Reading a minibinder's interface with a bacterial recombinase family protein

The target, a bacterial recombinase family protein: MARKSRKHPELTIPVSKDTVGYIRLSVLNRDPHGSVENQRLMIEEWGRQHQTPIMRYYIDNGFSGKRFDRPAFQEMLRDIEKSKIDCVVVKDLSRLGRDYITVGYYLEMFFPSKNVQFVSINDQFDTTDGITNRDKS

The starting 66-residue minibinder: MSELEALIERLARRRIISDRTVRTMRALIRMARRRMEEDGGGDDERAPAERALLRLLRIFIRIRRQ

In silico complex, binder last:
């Protein structure tokens, strides 16, 4: 006798993540593909490819990556603290900052401690990559 | 930078740092290389970047020991 009908195997509820994009452009923009609109298009394409609509964009236009007191970045951090954000997507790690220790803190400590996925498209970096191996013992 | 990558590989083989930490450090190294290219290959940008990344690596090692 076959078992009862299949339970809901892999179609557990797909968790809709509140995903946001973070964009930063310095006053001295030397990257012809780094404009705010180009970063937005890249992040939107990532969202489409991952079936993850981007809820909003936090944009610091004309702000150096040397400092982290950028207004949109700080607003994003506050929204993370309020558990309003599940995933942050950037074009590359340089959008997040120029200080390696501080960027490393966000990648290894801050985002994981808040259960926030962080994705850097051009670095092929996703904080959940090491969590997804169901076959890993 | 290549010396730092070799160190990261050795620490990973000895399981002193996790696979996640390896990925993080490699991404930061890639970021540093892009910045040096964007700045026209500044002559001293490598040493400050390497020192910062080494300091960060030591922090990650200490956290894992706890």
């Amino acid at each position: 006798m076959a078992r009862k009908s299949r339970k809901h195997p892999e179609l557990t509820i797909p968790v809709s993540k509140d995903t946001v994009g973070y964009i930063r452009l310095s006053v001295l923009n030397r990257d012809p593909h780094g404009s705010v609109e180009n970063q937005r298009l890249m992040i939107e394409e990532w969202g489409r490819q991952h079936q993850t609509p981007i809820m909003r964009y936090y944009i610091d236009n004309g702000f150096s990556g040397k400092r982290f007191d950028r207004p949109a970045f700080q607003e994003m951090l506050r929204d993370i603290e309020k558990s309003k954000i599940d995933c942050v997507v950037v074009k590359d790690l340089s959008r997040l900052g120029r200080d390696y220790i501080t960027v490393g803190y966000y990648l290894e400590m801050f985002f994981p401690s808040k259960n926030v996925q962080f994705v850097s498209i051009n670095d092929q970096f996703d904080t959940t990559d090491g969590i997804t191996n169901r076959d890993k013992s | 930078m290549s010396e730092l990558e070799a160190l990261i590989e050795r620490l990973a083989r000895r399981r002193i740092i996790s696979d996640r930490t390896v990925r993080t450090m490699r991404a930061l190294i890639r970021m540093a290389r892009r910045r040096m290219e964007e700045d026209g290959g500044g002559d001293d940008e490598r040493a400050p970047a390497e020192r910062a990344l080494l300091r960060l690596l030591r922090i990650f090692i200490r956290i894992r020991r706890q």

The binder's second and third helices face a helical stretch of the target running from Tyr100 to Met109, along with nearby Leu93, Arg98, Asp123 and Phe125. Below, residues numbered above 90 are the target's, and the rest are the binder's. Binder positions mentioned from 20 to 39 lie in helix 2, and those from 49 to 63 in helix 3. All structures and binding outcomes here are computed, not measured. Each step starts from the best design so far.

Step 1 is Leu28Ile/Ala32Met/Arg34Leu/Phe60Glu. Leu28 touches Val103, Ala32 touches Tyr100, Arg34 forms a salt bridge with Asp123, and Phe60 lies against Gly104 and Glu108. Under these replacements, predicted affinity drops sharply. No reliable bound structure emerges, though a glutamate facing Glu108 could be repelled.

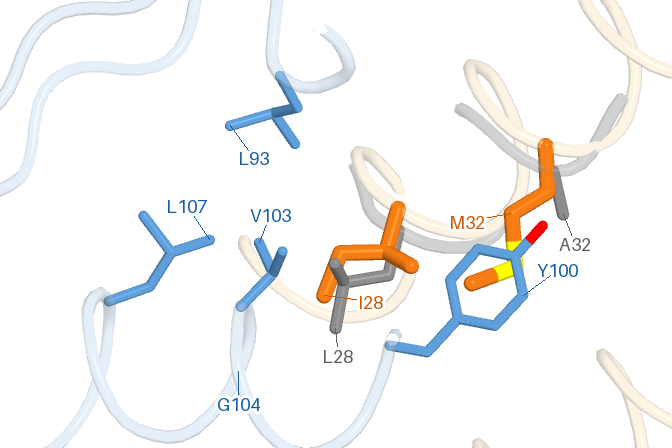
Leu28Ile/Ala32Met overlaid on the earlier pose near Tyr100 and Val103, with old side chains gray, new ones orange and target residues blue. Only one of the repeated predictions is pictured each time, with dashes for its possible hydrogen bonds; only those that persist from model to model count as bonds in the text.

Step 2, Arg34Tyr/Leu53Trp/Phe60Asn, changes the partners of Asp123, Tyr100 and the Gly104 and Glu108 surface, respectively. Versus the starting design, this variant is probably a much weaker binder. It cannot be placed with confidence, so contacts offer no explanation.

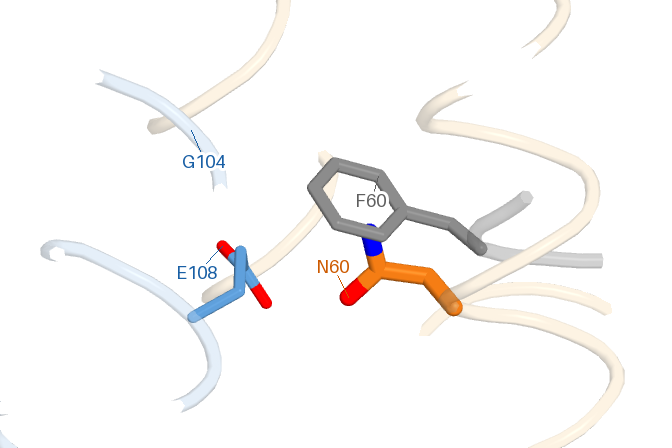
Phe60Asn beside Gly104 and Glu108.

Step 3 is Thr24Val/Arg30Tyr/Ala49Ile/Ile59Leu. Thr24 touches Leu107 and hydrogen-bonds to Glu108, Arg30 bonds to Asp123's backbone, Ala49 meets Tyr100, and Ile59 grazes Ile101. Calculations indicate that the set strongly disfavors complex formation. Both hydrogen bonds disappear, as does Arg34's salt bridge, and new packing against Phe125 apparently cannot compensate.

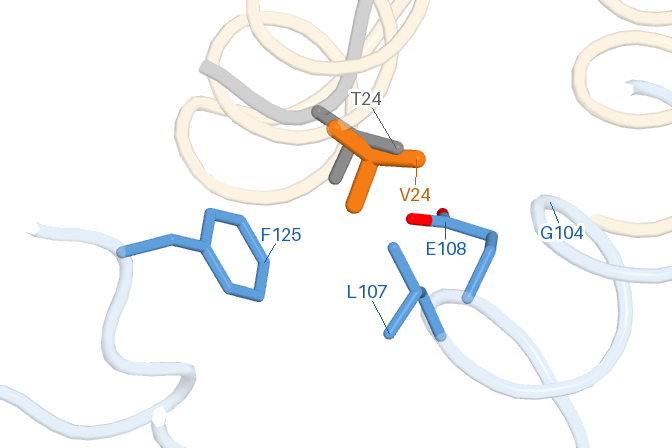
Thr24Val among Leu107, Glu108 and Phe125.

Step 4 is Thr21Ser/Ala52Ser/Arg55Glu/Phe60Leu. Thr21 grazes Glu108, Ala52 touches Tyr100, Arg55 touches Ile101, and Phe60 covers Gly104 and Glu108. With these replacements, the binder is predicted to bind more avidly, and all four carry forward. Ser21 now hydrogen-bonds to Glu108, while Ser52, Glu55 and Leu60 stay against Tyr100, Ile101 and Glu108. The added bond may help, but no replacement is tested alone.

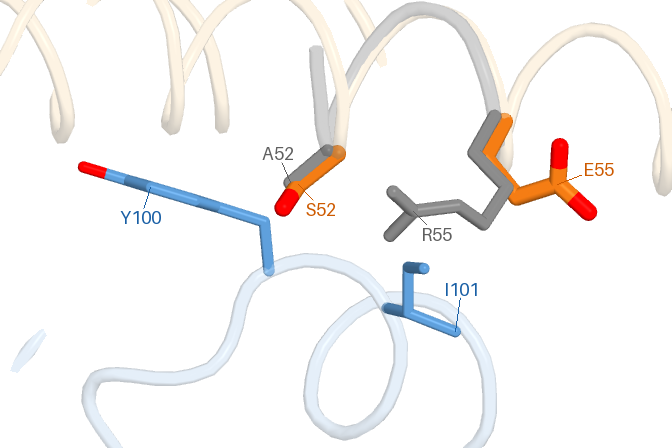
Ala52Ser/Arg55Glu beside Tyr100 and Ile101.

Step 5 is Arg23Val/Ala27Ser/Arg30His/Ala49Glu. Arg23 and Arg30 hydrogen-bond to the backbones of Asp129 and Asp123, Ala27 brushes Phe125, and Ala49 meets Tyr100. Modelled affinity falls steeply under this set. Glu49 gains a hydrogen bond to Tyr100, but both backbone bonds go, along with Arg35's to Arg98, which probably outweighs the gain.

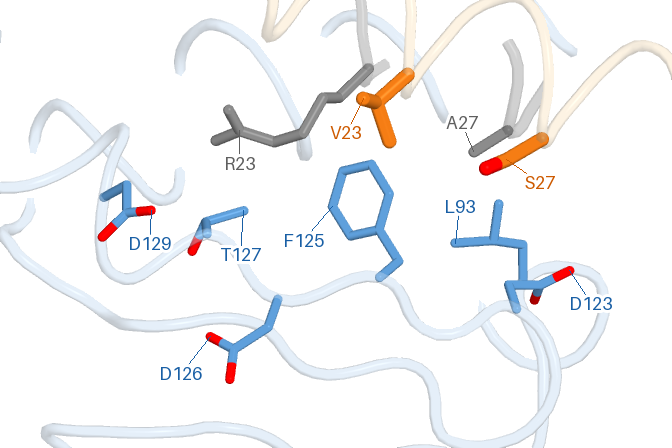
Arg23Val/Ala27Ser near Asp123, Phe125 and Asp129.

Step 6 is Arg20His/Arg35Leu/Ser52Pro/Leu53Val. Arg20 forms a salt bridge with Glu108, Arg35 hydrogen-bonds to Tyr100 and Arg98's backbone, and Ser52 and Leu53 touch Tyr100. Against the best design so far, this is predicted to be a far weaker binder. No dependable pose results; proline may disrupt helix 3, and leucine cannot supply Arg35's hydrogen bonds.

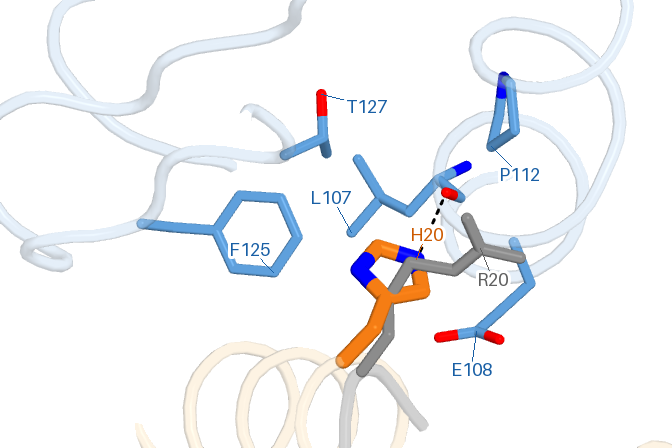
Arg20His near Glu108 and Pro112.

Step 7, Arg30Lys/Ala32Leu/Arg34Gly/Ser52His, replaces both arginines holding Asp123 and two small residues against Tyr100. The calculations have it heavily disfavoring the complex. The binding geometry is uncertain, but a missing salt bridge and crowding around Tyr100 are both plausible causes.

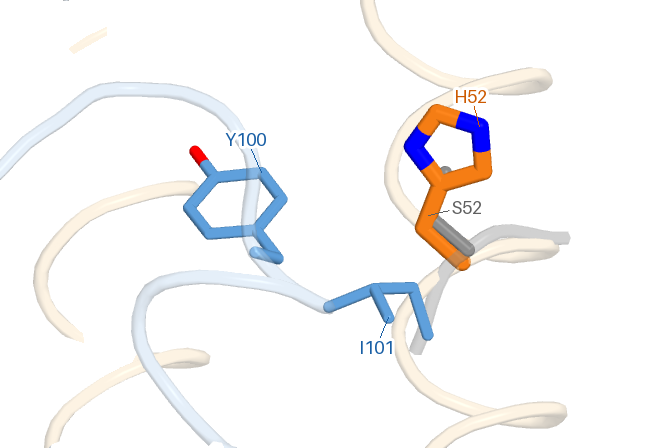
Ser52His beside Tyr100 and Ile101.

Step 8 is Arg20Glu/Ala27Val/Arg34Trp/Ile63Thr. The arginines pair with Glu108 and Asp123, Ala27 skims Leu93, Asp123 and Phe125, and Ile63 touches Met109. With this set, the binder is expected to bind much less avidly. Val27 fits more closely and Thr63 keeps Met109, but both salt bridges vanish, likely a heavy cost on this acidic surface.

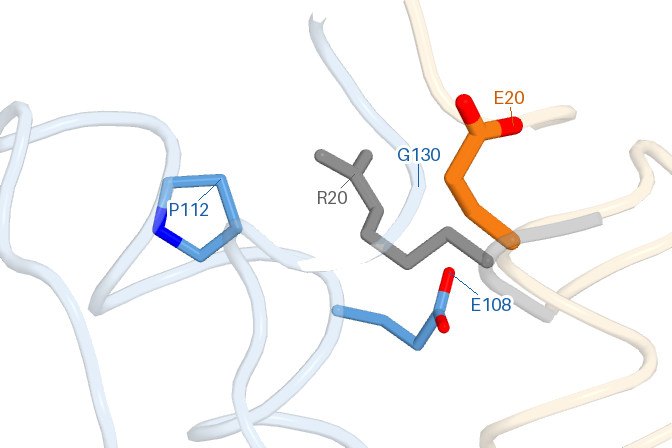
Arg20Glu with Glu108, Pro112 and Gly130.

Step 9 is Arg20Leu/Ala27Leu/Met31Leu/Arg35Gln. Arg20 pairs with Glu108, Ala27 brushes Phe125, Met31 rests on Leu93, Ser94 and Tyr100, and Arg35 bonds to Arg98 and Tyr100. Under these replacements, computed affinity goes far down. All three leucines make contact and Gln35 still bonds to Tyr100, so losing the Glu108 salt bridge and Arg98 backbone bond may be responsible.

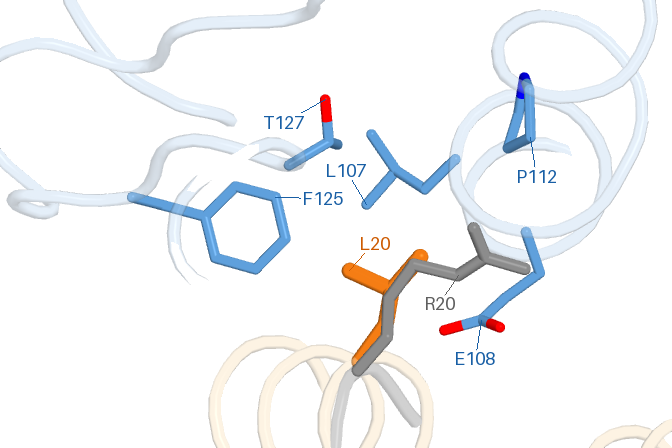
Arg20Leu near Glu108, Pro112 and Thr127.

Step 10 is Arg20Lys/Leu28Asn/Met31Gln/Asp39Val. Arg20 pairs with Glu108, Leu28 and Met31 together cover Leu93, Ser94, Tyr100 and Val103, and Asp39 just reaches Arg98. Versus the best design so far, the variant is predicted to be much weaker. It finds no convincing pose, perhaps because polar amides suit that largely hydrophobic patch poorly.

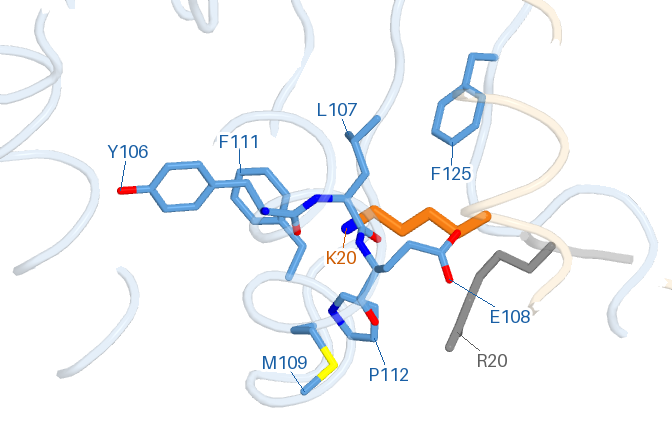
Arg20Lys overlaid on the earlier pose near Glu108 and Pro112.

Step 11 is Arg20Tyr/Ser21Asn/Arg23Tyr/Thr24Tyr. Arg20, Ser21 and Thr24 all make polar contacts with Glu108, while Arg23 reaches Phe125 and Asp129. Calculations indicate that this greatly disfavors binding. There is no trustworthy structure to inspect, but three tyrosines may be too bulky to preserve the arrangement around Glu108.

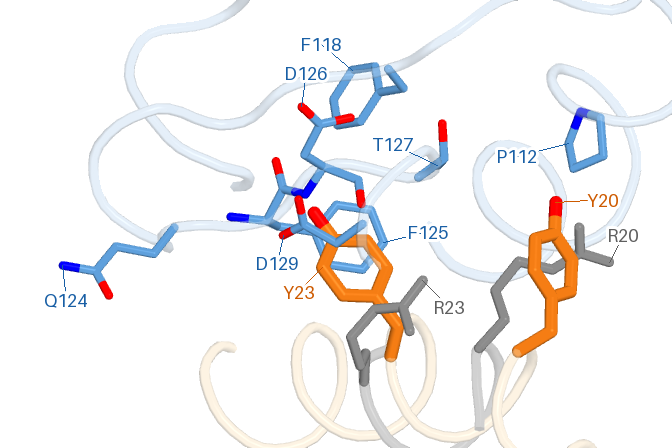
Arg20Tyr/Arg23Tyr overlaid on the earlier pose near Pro112, Phe125 and Asp129.

Step 12 is Met31Ala/Arg34Met/Ser52Leu. Met31 covers Leu93, Ser94 and Tyr100, Arg34 pairs with Asp123, and Ser52 touches Tyr100. With these changes, the modelled binder may well bind less avidly. The pose moves, Ala31 hardly reaches the target, and the Asp123 salt bridge and Arg35's hydrogen bonds go. Leu52's added contact with Ile101 seems too little in return.

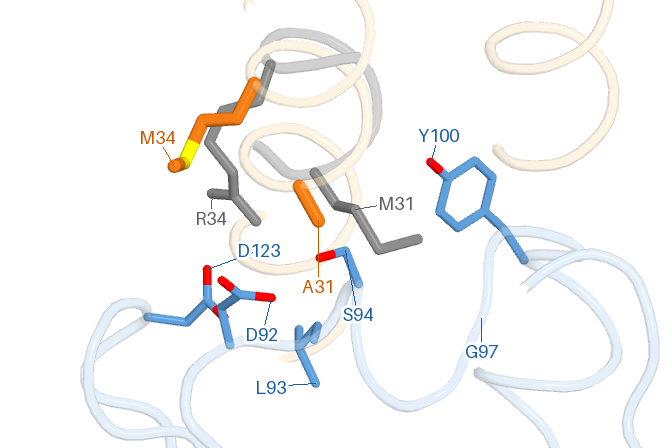
Met31Ala/Arg34Met near Leu93, Tyr100 and Asp123.

Step 13 is Met31Tyr/Leu56Phe/Arg58Ala. Met31 covers Leu93, Ser94 and Tyr100, Leu56 touches Gly104, and Arg58 has no lasting target contact. Under this set, predicted affinity goes up, and all three carry forward. Tyr31 keeps methionine's contacts and adds a hydrogen bond to Gly97's backbone, while Phe56 spans Ile101, Gly104, Tyr105 and Met109. Glycine's lack of a side chain plausibly leaves room for that ring, though individual contributions are not separated.

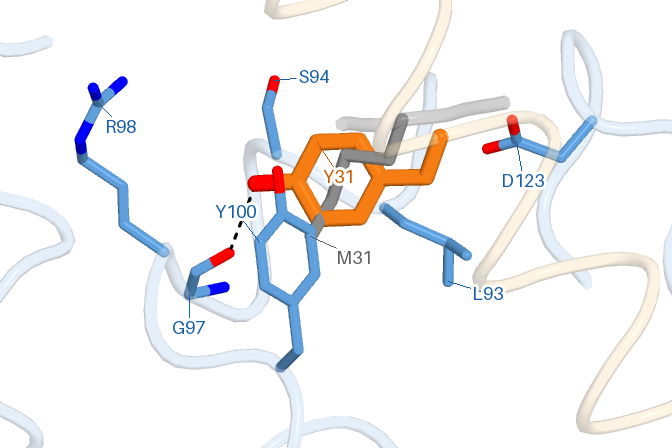
Met31Tyr among Leu93, Ser94, Gly97 and Tyr100.

Step 14 is Tyr31Leu/Ala32Ile/Phe56Thr. Tyr31 bonds to Gly97, Ala32 meets Tyr100, and Phe56 covers the Gly104 patch. Compared with the new best design so far, this is expected to be a far weaker binder. Its placement is unresolved, but losing both rings while enlarging position 32 could spoil the fit.

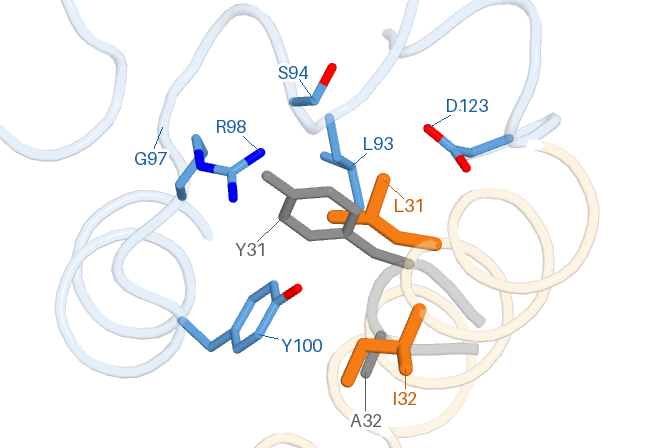
Tyr31Leu/Ala32Ile near Leu93, Gly97 and Tyr100.

Step 15 is Arg20Ser/Ala49Ser/Phe56Leu. Arg20 now rests against Glu108 and Pro112, Ala49 against Tyr100, and Phe56 across the Gly104 patch. By calculation, the set strongly disfavors complex formation. Ser20 hydrogen-bonds to Glu108, but the binder shifts, Ser49 leaves Tyr100, and Leu56 misses Tyr105 and Met109. Thinner packing is the likely cost.

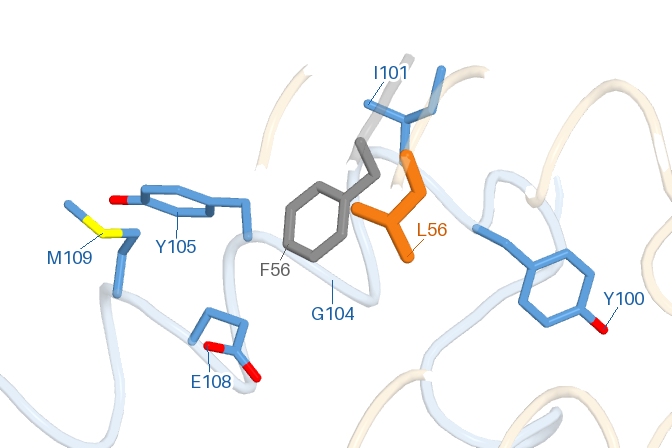
Phe56Leu among Ile101, Gly104, Tyr105 and Met109.

Step 16 is Arg23Met/Thr24Ser/Ile59Ala. Arg23 now lies against Asp129 and Gly130, Thr24 touches Leu107 and bonds to Glu108, and Ile59 grazes Ile101 and Met109. With these replacements, the binder is predicted to hold less tightly. Ser24 keeps the hydrogen bond, Met23 moves to Phe125, and Phe56 loses Tyr105. These modest changes point to no clear cause.

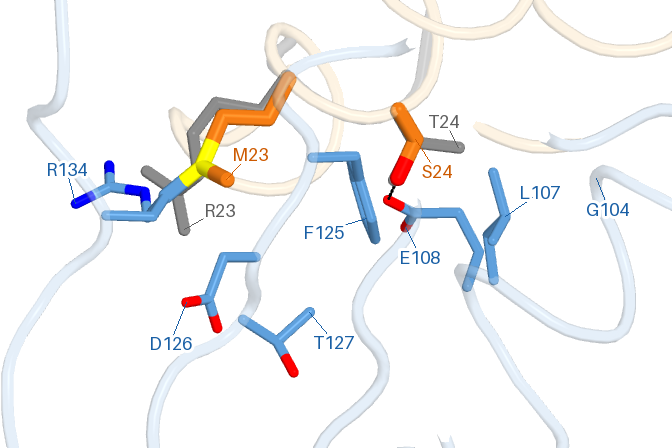
Arg23Met/Thr24Ser near Leu107, Glu108 and Phe125.

Step 17 is Arg20Ser/Tyr31Met/Met36Asn/Phe56Leu. Arg20 touches Glu108 and Pro112, Tyr31 bonds to Gly97, Met36 has no stable contact, and Phe56 covers the Gly104 patch. Computed affinity goes down under this set. Ser20 bonds to Glu108, but Leu56 keeps only Gly104, and the Gly97 bond and both Arg35 hydrogen bonds disappear, which may explain the decline.

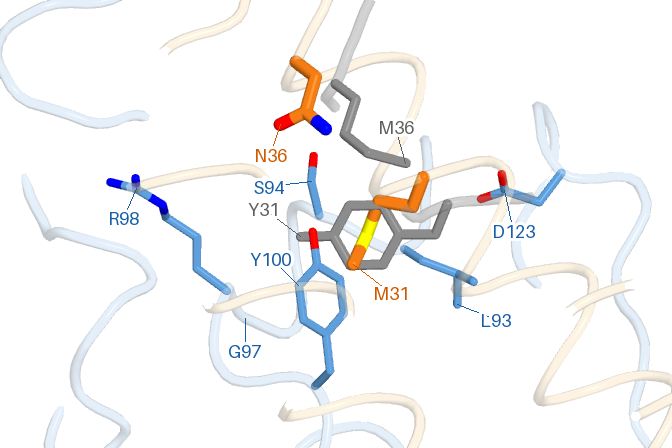
Tyr31Met/Met36Asn with Gly97, Arg98 and Tyr100.

Step 18, Tyr31Met/Ala49Ser/Phe56Leu, changes partners of Gly97, Tyr100 and the Gly104 patch. Versus the best design so far, it is modelled as much the weaker binder. The Gly97 bond and Phe56's wider reach are lost again, although Ser49 touches Tyr100 this time. The steeper falls here and in step 15, relative to step 17, hint that position 49 prefers alanine, without isolating it.

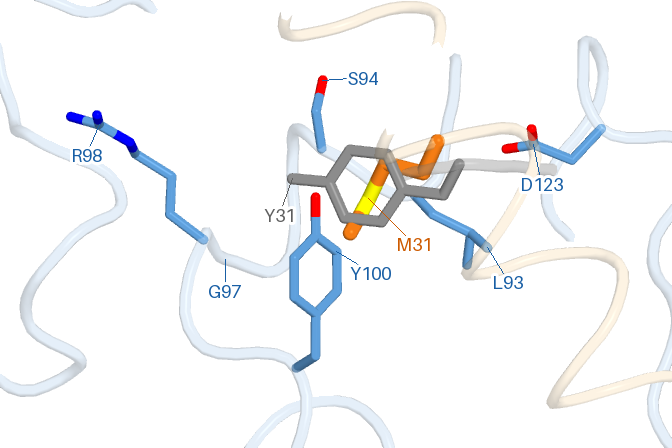
Tyr31Met among Leu93, Gly97 and Tyr100.

Step 19 is Ala27Leu/Ala32Trp/Arg34Tyr. The alanines touch Phe125 and Tyr100, and Arg34 pairs with Asp123. Calculations indicate that the set strongly disfavors association. No credible pose is found; bulky groups in tight spaces and the missing positive charge could each contribute.

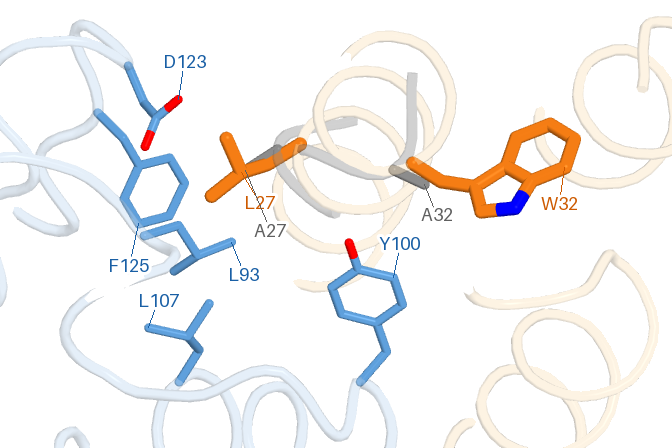
Ala27Leu/Ala32Trp near Leu93, Tyr100 and Phe125.

The best design overall comes from step 13 and carries Thr21Ser/Met31Tyr/Ala52Ser/Arg55Glu/Leu56Phe/Arg58Ala/Phe60Leu. It is predicted to bind better than the start, with a confidently modelled interface.

Its sequence: MSELEALIERLARRRIISDRSVRTMRALIRYARRRMEEDGGGDDERAPAERSLLEFLAILIRIRRQ

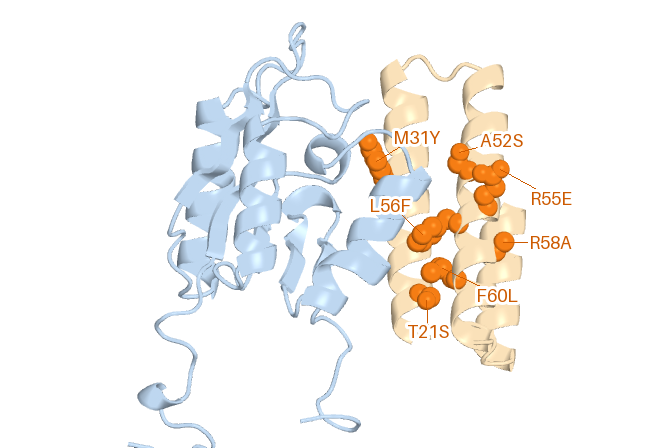
The whole final complex, with the target pale blue, the binder pale orange and side chains that differ from the start as orange spheres.

Since replacements always come in groups, the preferences at individual positions are inferences. At the center, the predictions favor aromatic and hydrophobic side chains: Tyr31 lying on Leu93 and Tyr100 while bonding to Gly97, Phe56 spreading over Gly104 and its neighbors, and Leu28 against Val103. Around Tyr100 they favor small residues, namely alanine at 32 and 49 and serine or alanine at 52, and likewise Ala27 beside Phe125.

Around that center, they favor hydroxyl side chains at 21 and 24 bonding to Glu108 with Arg20 alongside, Arg30 and Arg34 holding Asp123, and Arg35 bonding to Tyr100 and Arg98's backbone. They disfavor sets that trade these arginines for hydrophobic contact, add bulk at the small positions, remove the rings at 31 and 56, or put proline in helix 3 or an acid opposite Glu108.